User: A tyrosine on a strand, with acidic residues nearby, marks this site on a cyclic nucleotide-binding domain-containing protein from Acholeplasma.

Target: MNYELFEFSQEGYKSLMTYQNWRVAILNYIDDCSLDGLIYFEAHHETDEVFVLLDGSATLLFLDVNDEKSLSIEAVHLEKNKIYNVKKDVYHTQVLSIDAKLLIIEEDNTGDLNSTKYYIDSKLRTKIKEIL

Starting nanobody: QVQLVESGGGLVQAGDSLRLSCAASGRTFSALLMGWFRQAPGKERERVASINPDGSFTDYADSVKGRFTISRDNAKRTLYLQMNTLKPEDTAVYYCAASFDFRRRYWGQGTQVTVSS

The predicted pose of the binder on its target:
Amino acid sequence: MNYELFEFSQEGYKSLMTYQNWRVAILNYIDDCSLDGLIYFEAHHETDEVFVLLDGSATLLFLDVNDEKSLSIEAVHLEKNKIYNVKKDVYHTQVLSIDAKLLIIEEDNTGDLNSTKYYIDSKLRTKIKEIL
Amino acid sequence: QVQLVESGGGLVQAGDSLRLSCAASGRTFSALLMGWFRQAPGKERERVASINPDGSFTDYADSVKGRFTISRDNAKRTLYLQMNTLKPEDTAVYYCAASFDFRRRYWGQGTQVTVSS
């Protein structure tokens, strides 16, 4: 057998394959990726994270936490089939359309032990809604 | 898999207090981000409160801030919502929700809270 085929059409994130140090995952729509359902920004300290929009629409949100009183947010609307490499230590999250599908690549060891979450309170959620 | 079962709903009068509980089974409870949502008849489901895994961060919708308190007991695998100074507009089905790293969002079946004037 010369190749493996992976598919994932259910909600949310699933790692589909791992090779050596990296993994390939699909992220489909889940309520946590809706504007009202966002919970946290996350920064990974030992990996970059590649995002490719395969279907639907998606927006990456970036949070600058260098000044707690002056939090700033950048939004990037993804173009389909382009490669976006989110750098390590950058706080990010994503807002997806219901039909969205993202390809994600990162180090396989990525998890709670080498990542930090910045939780979204009502004030930060209002800021997000203003820029979208 | 995670299963969520709400309890503690009922019919109360305006100004009363009520405590909702949500029992969780399955995946490690202490790793879940949890929250309460509610849906009134003819309205969209709305977020009421959220709590992170260790309880160090909580957030509330403006309409309930100061009246409702979310808490969790990780040893008992239970999420709580203390609802004080209830108003008729708090009438809704209340849902317990949990999230695990964008992999799955879990919902309870809901418990009815009705506040009469």
């Amino acid at each position: 057998m010369n190749y493996e085929l992976f598919e994932f059409s259910q909600e949310g994130y699933k790692s589909l394959m791992t090779y050596q140090n990296w993994r390939v995952a699909i992220l489909n729509y889940i309520d946590d990726c809706s504007l009202d359902g966002l919970i946290y920004f996350e920064a990974h300290h030992e990996t970059d994270e590649v995002f490719v929009l395969l279907d639907g629409s998606a927006t990456l949100l970036f949070l600058d936490v260098n000044d707690e009183k002056s939090l700033s947010i950048e939004a990037v609307h993804l173009e389909k089939n382009k490669i976006y490499n989110v750098k390590k230590d950058v706080y990010h999250t994503q807002v997806l359309s219901i039909d969205a599908k993202l390809l994600i690549i990162e180090e396989d060891n990525t998890g709670d032990l080498n990542s930090t979450k910045y939780y979204i309170d009502s004030k930060l959620r209002t800021k997000i809604k203003e820029i979208l | 898999q995670v299963q969520l079962v709400e309890s503690g709903g009922g019919l109360v009068q305006a100004g009363d207090s009520l405590r909702l509980s949500c029992a969780a089974s399955g995946r490690t409870f202490s790793a879940l981000l949890m929250g309460w949502f509610r849906q009134a008849p003819g309205k969209e489901r709305e977020r009421v409160a959220s709590i992170n895994p260790d309880g160090s961060f909580t957030d509330y919708a403006d309409s309930v801030k100061g009246r409702f308190t979310i808490s969790r007991d990780n040893a008992k695998r239970t999420l709580y919502l203390q609802m004080n100074t209830l108003k008729p507009e708090d009438t809704a089905v209340y849902y317990c929700a949990a999230s695990f790293d964008f992999r799955r969002r879990y919902w309870g079946q809901g418990t009815q809270v009705t506040v009469s004037s």

How do they meet?

Advisor: Numbered sequentially along each chain, that tyrosine is target Y119, against which lie nanobody L33 in CDR1 and N52 and F57 in CDR2. CDR3 reaches target Y13, D31, D32 and Y40. All structures and binding outcomes here are computed, not measured.

User: What do F57N, F102P, R103N and R105H do to the nanobody?

Advisor: This mutant ranks far lower than the start and has no reliable pose. It gives up F57's ring against target Y119 and R105's salt bridges to target D31 and D32. Proline may also disrupt the backbone hydrogen bond between F102 and target Y13.

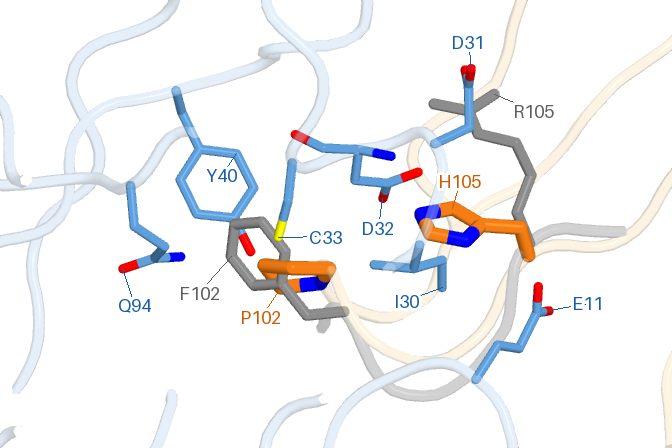
F102P and R105H on the earlier pose, with old side chains gray, new ones orange and target residues, including D31, D32 and Y40, blue. In every panel, a dashed line is a polar contact in that particular model; the text counts only contacts that most of the models share.

User: And N52L with F57I?

Advisor: They are predicted to weaken binding greatly. Both original residues touch target Y119, and the mutant cannot be placed with confidence. Branched aliphatic side chains may fit that ring poorly.

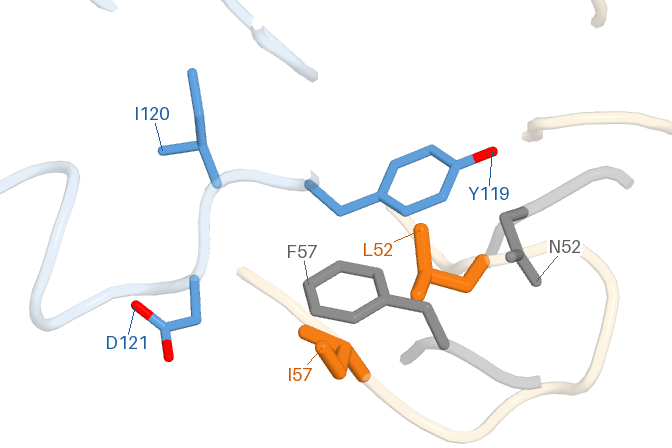
F57I and N52L beside target Y119, I120 and D121.

User: How about N52S with R103Q?

Advisor: The pair ranks lower. S52 still meets target Y119, and Q103, like the arginine, only grazes the target around Y13, so the contacts leave the drop unexplained.

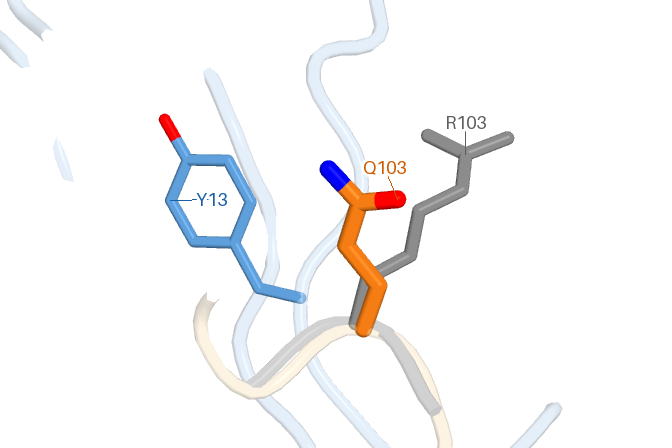
R103Q near target Y13.

User: What does D59T do alone?

Advisor: It is predicted to weaken binding. In CDR2, D59 rests against target D121 and hydrogen-bonds to the backbone of target S122, whereas threonine merely brushes target L38 and R125. The pose shifts, and a new salt bridge from framework R47 to target D31 apparently fails to compensate.

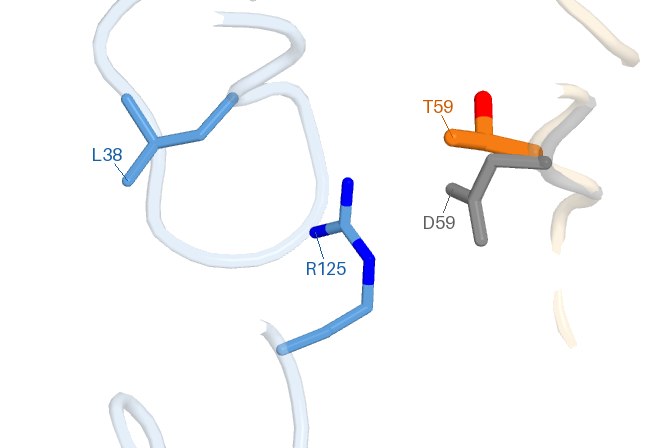
D59T near target L38 and R125, with the old binder laid onto the new pose.

User: What about N52T, S99K, D101H and R103E?

Advisor: Together they rank far lower. K99 turns a hydrogen bond with target D32 into a salt bridge, and H101 still bonds to target Y40. However, the pose moves, separating L33 from target Y40 and D59 from target D121, which may outweigh the gain.

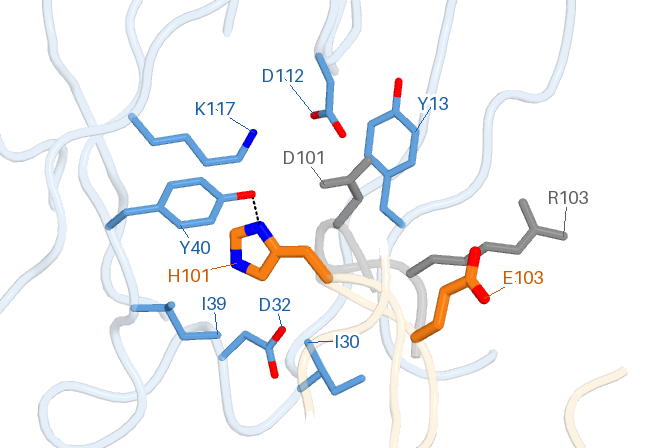
D101H and R103E among target I30, D32 and Y40.

User: And S30N, L33I, P53S and S99K?

Advisor: Binding is predicted to weaken sharply, and the pose is uncertain. The likelier causes are replacing L33, which lies against target I39, Y40 and Y119, or S99, which bonds to target D32, but neither is isolated.

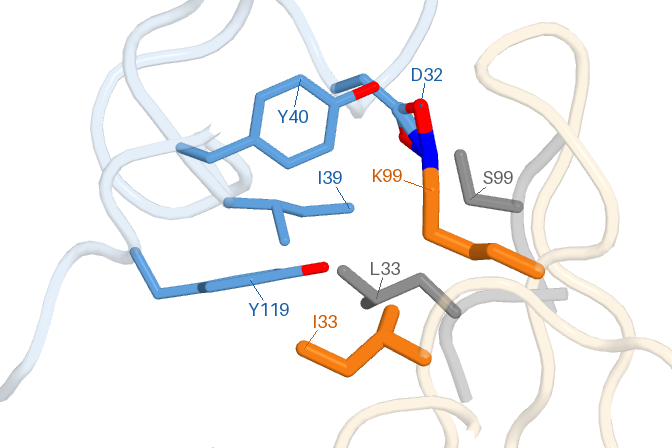
L33I and S99K with target D32, I39, Y40 and Y119.

User: How do N52D and D59G fare?

Advisor: They rank far lower, with no dependable pose. Glycine removes the side chain that meets target S122, while D52 puts a charge where asparagine touches target Y119. Either could be costly.

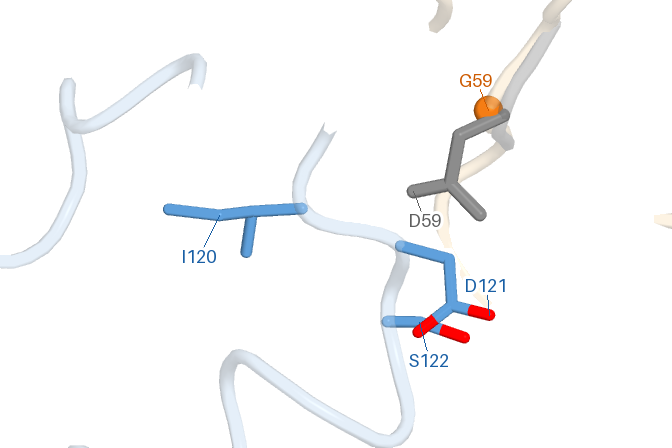
D59G on the earlier pose, beside target I120, D121 and S122.

User: What about D59M?

Advisor: It ranks higher and becomes the running best. Methionine leaves target D121 and S122 for the hydrophobic target I39. As the pose shifts, framework R47 moves away from the like charge of target R125 and forms salt bridges with target D31 and D32. Threonine also brings R47 to D31, so methionine's reach to I39 may be the difference.

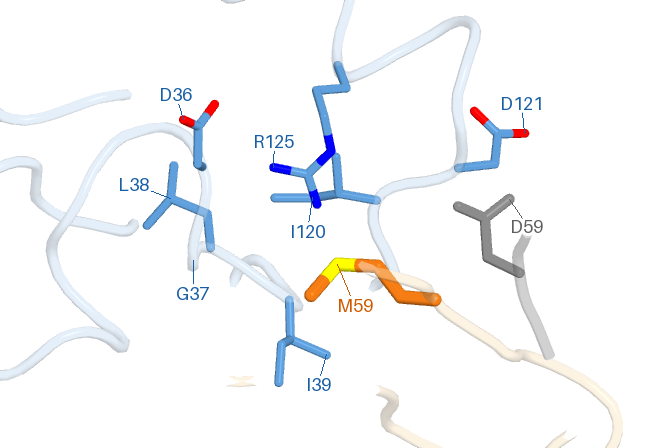
D59M among target I39, D121 and R125.

User: Suppose that design takes M59D and R103Q?

Advisor: The mutant ranks far lower. The earlier arrangement returns, with nanobody R47 near target R125 again. Glutamine also loses the salt bridges to target E42 and E49 that R103 makes in the running best.

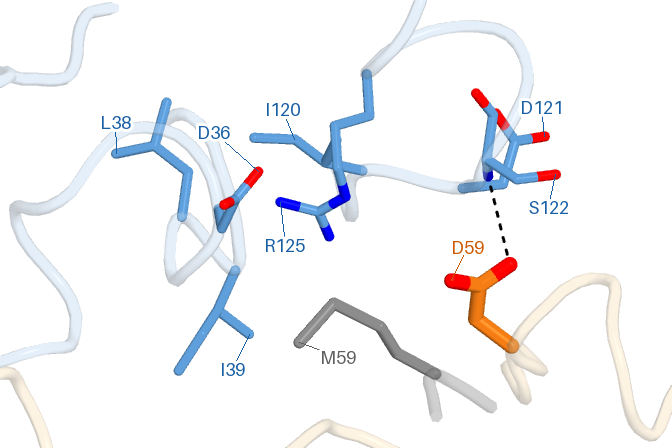
M59D with target I39, D121, S122 and R125.

User: And R103N with R105K?

Advisor: These are predicted to strengthen binding, and both carry forward. K105 keeps the salt bridge to target D32, adding contact with target I30 and a backbone hydrogen bond with target E11. N103 hardly reaches the target, suggesting that R103's salt bridges are dispensable. Nanobody D101 also gains a hydrogen bond to target Y40.

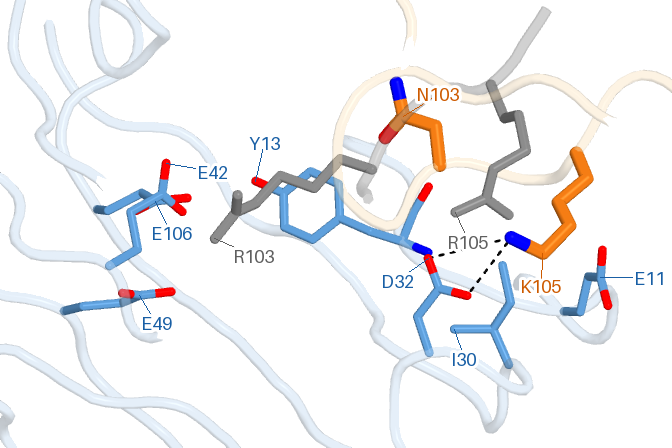
R103N and R105K among target E11, I30, D32 and E42.

User: What do M59L, D101S, N103D and R104K do?

Advisor: They rank far below the running best. Position 59 leaves target G37 and I39 for target H45 and T116, suggesting a displaced binder. Serine loses D101's hydrogen bond to target Y40 and salt bridge to target K117, while D103 and K104 make no lasting contact.

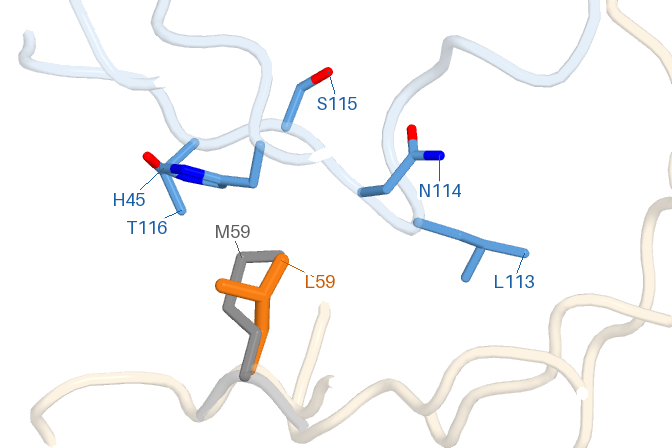
M59L near target H45 and T116, with the old binder laid onto the new pose.

User: How about F57I with F100E?

Advisor: Much weaker binding is predicted. Isoleucine keeps target Y119 and D121 but loses target I39 and I120, perhaps because it covers less surface than a ring. E100 gives up F100's contact with target D112.

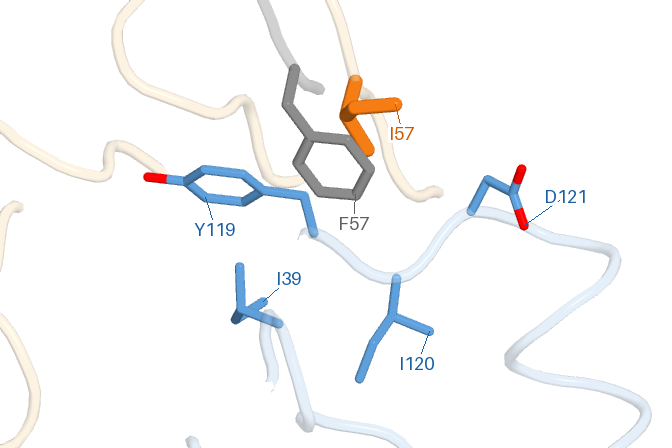
F57I beside target I39, Y119, I120 and D121.

User: And L32Y, L33F, F100E and F102W?

Advisor: This mutant ranks higher, so all four replacements join the running best. Where L33 touches only target I39, F33 also spans target Y40, K117 and Y119. W102 retains phenylalanine's contacts and adds a hydrogen bond to target Y40, as its indole NH allows. Y32 and E100 have no stable partners, so the larger rings at 33 and 102 are the plausible contributors, though neither is tested alone.

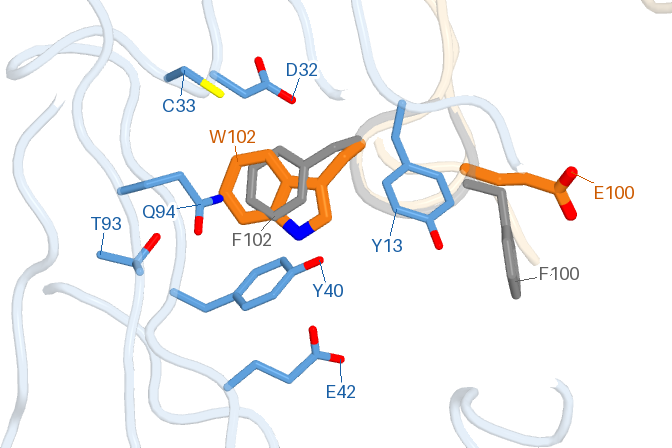
F102W and F100E with target Y13, D32, C33 and Y40.

User: What does F57I do by itself?

Advisor: It ranks far lower, and no trustworthy pose emerges. Phenylalanine spans target I39, Y119, I120 and D121, and this lone replacement suggests that hydrophobicity without the broad, flat ring is insufficient.

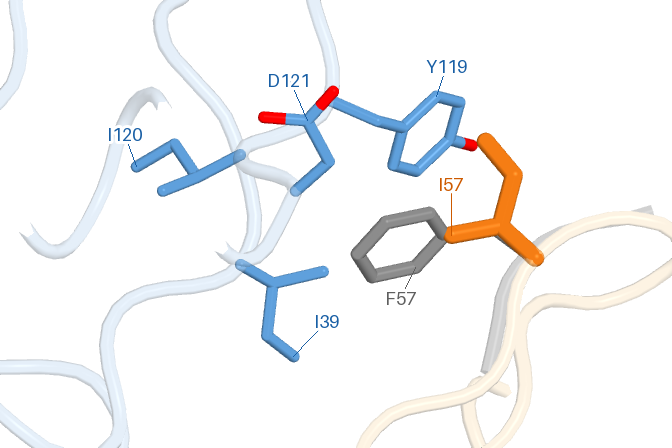
F57I on the earlier pose, beside target I39, Y119, I120 and D121.

User: What about F33L, N52P, F57M and K105I?

Advisor: They are predicted to weaken binding greatly, leaving the placement unresolved. The rings at 33 and 57 go, along with the N52 side chain that hydrogen-bonds to target Y119 and the charge that pairs with target D32. Their effects cannot be separated.

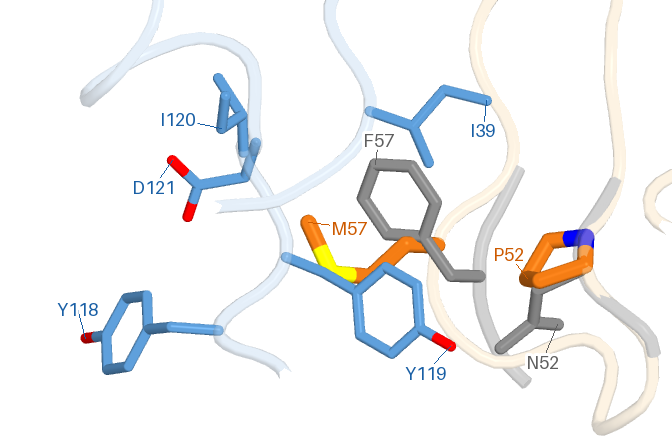
F57M and N52P on the earlier pose, near target I39, Y119 and I120.

User: And F57Y, D101T, N103F and K105R?

Advisor: That combination ranks far lower. Y57 bonds to the backbone of target I120 and F103 settles against target Y13, but position 57 loses target D121 and T101 lacks the salt bridge to target K117. Nanobody M59 also leaves target I39, so the losses seem to exceed the gains.

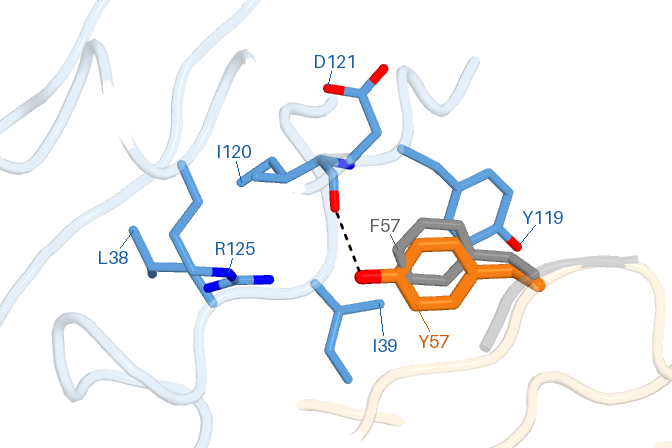
F57Y among target I39, Y119, I120 and D121.

User: How do F57K and D101V fare?

Advisor: Predicted binding weakens sharply, with no convincing pose. Lysine brings charge to a largely hydrophobic contact, and valine cannot make aspartate's polar links to target Y40 and K117. Both may contribute.

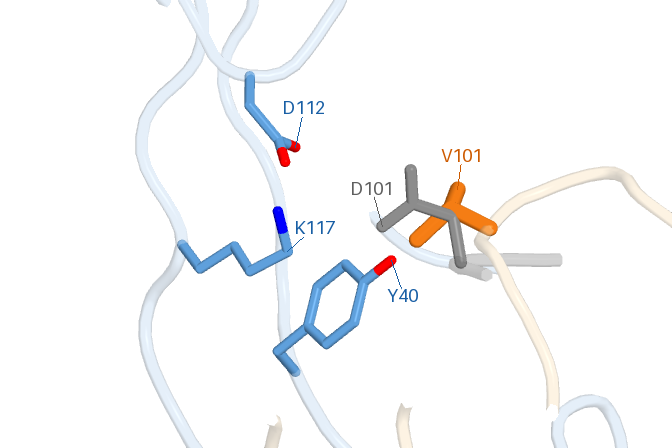
D101V on the earlier pose, near target Y40, D112 and K117.

User: What about F33L with F57I?

Advisor: The pair ranks far lower. L33 retains only target I39, I57 loses target I39 and I120, and nanobody N52 no longer hydrogen-bonds to target Y119. The smaller side chains appear to leave this patch poorly covered.

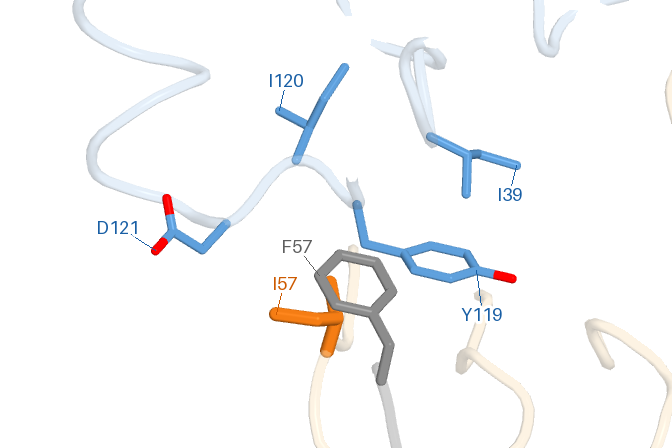
F57I with target I39, Y119, I120 and D121.

User: Which design is best overall, and what does this target want?

Advisor: The design carrying L32Y, L33F, D59M, F100E, F102W, R103N and R105K ranks far higher than the start, with a confidently predicted interface.

Final nanobody: QVQLVESGGGLVQAGDSLRLSCAASGRTFSAYFMGWFRQAPGKERERVASINPDGSFTMYADSVKGRFTISRDNAKRTLYLQMNTLKPEDTAVYYCAASEDWNRKYWGQGTQVTVSS

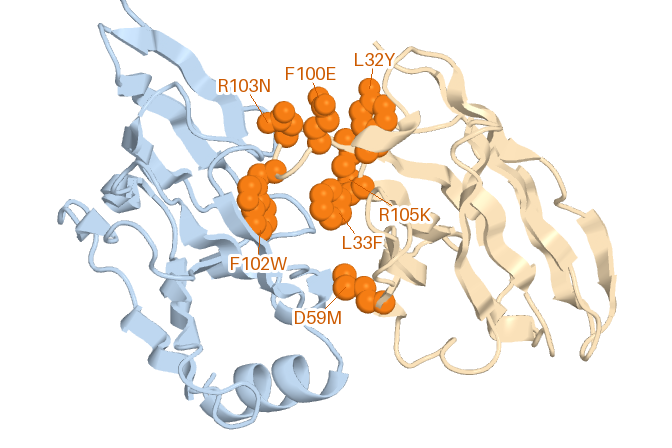
The final complex, with the target pale blue, the binder pale orange and side chains that differ from the start as orange spheres.

The predictions favor phenylalanines at binder positions 33 and 57 over target I39 and Y119, with N52 bonding to that tyrosine. They favor methionine at 59 against target G37 and I39, in a pose that pairs framework R47 with target D31. In CDR3, they favor aspartate at 101 for target Y40 and K117, tryptophan at 102 against target Y40 with its backbone bonded to target Y13, and lysine at 105 for target D32.

The clearest things to avoid are isoleucine at 57 and threonine at 59, each of which ranks lower alone. Every mutant that replaces F57, N52 or D101, or removes the charge at 105, also ranks lower, though for the latter three positions the evidence comes only from combined replacements.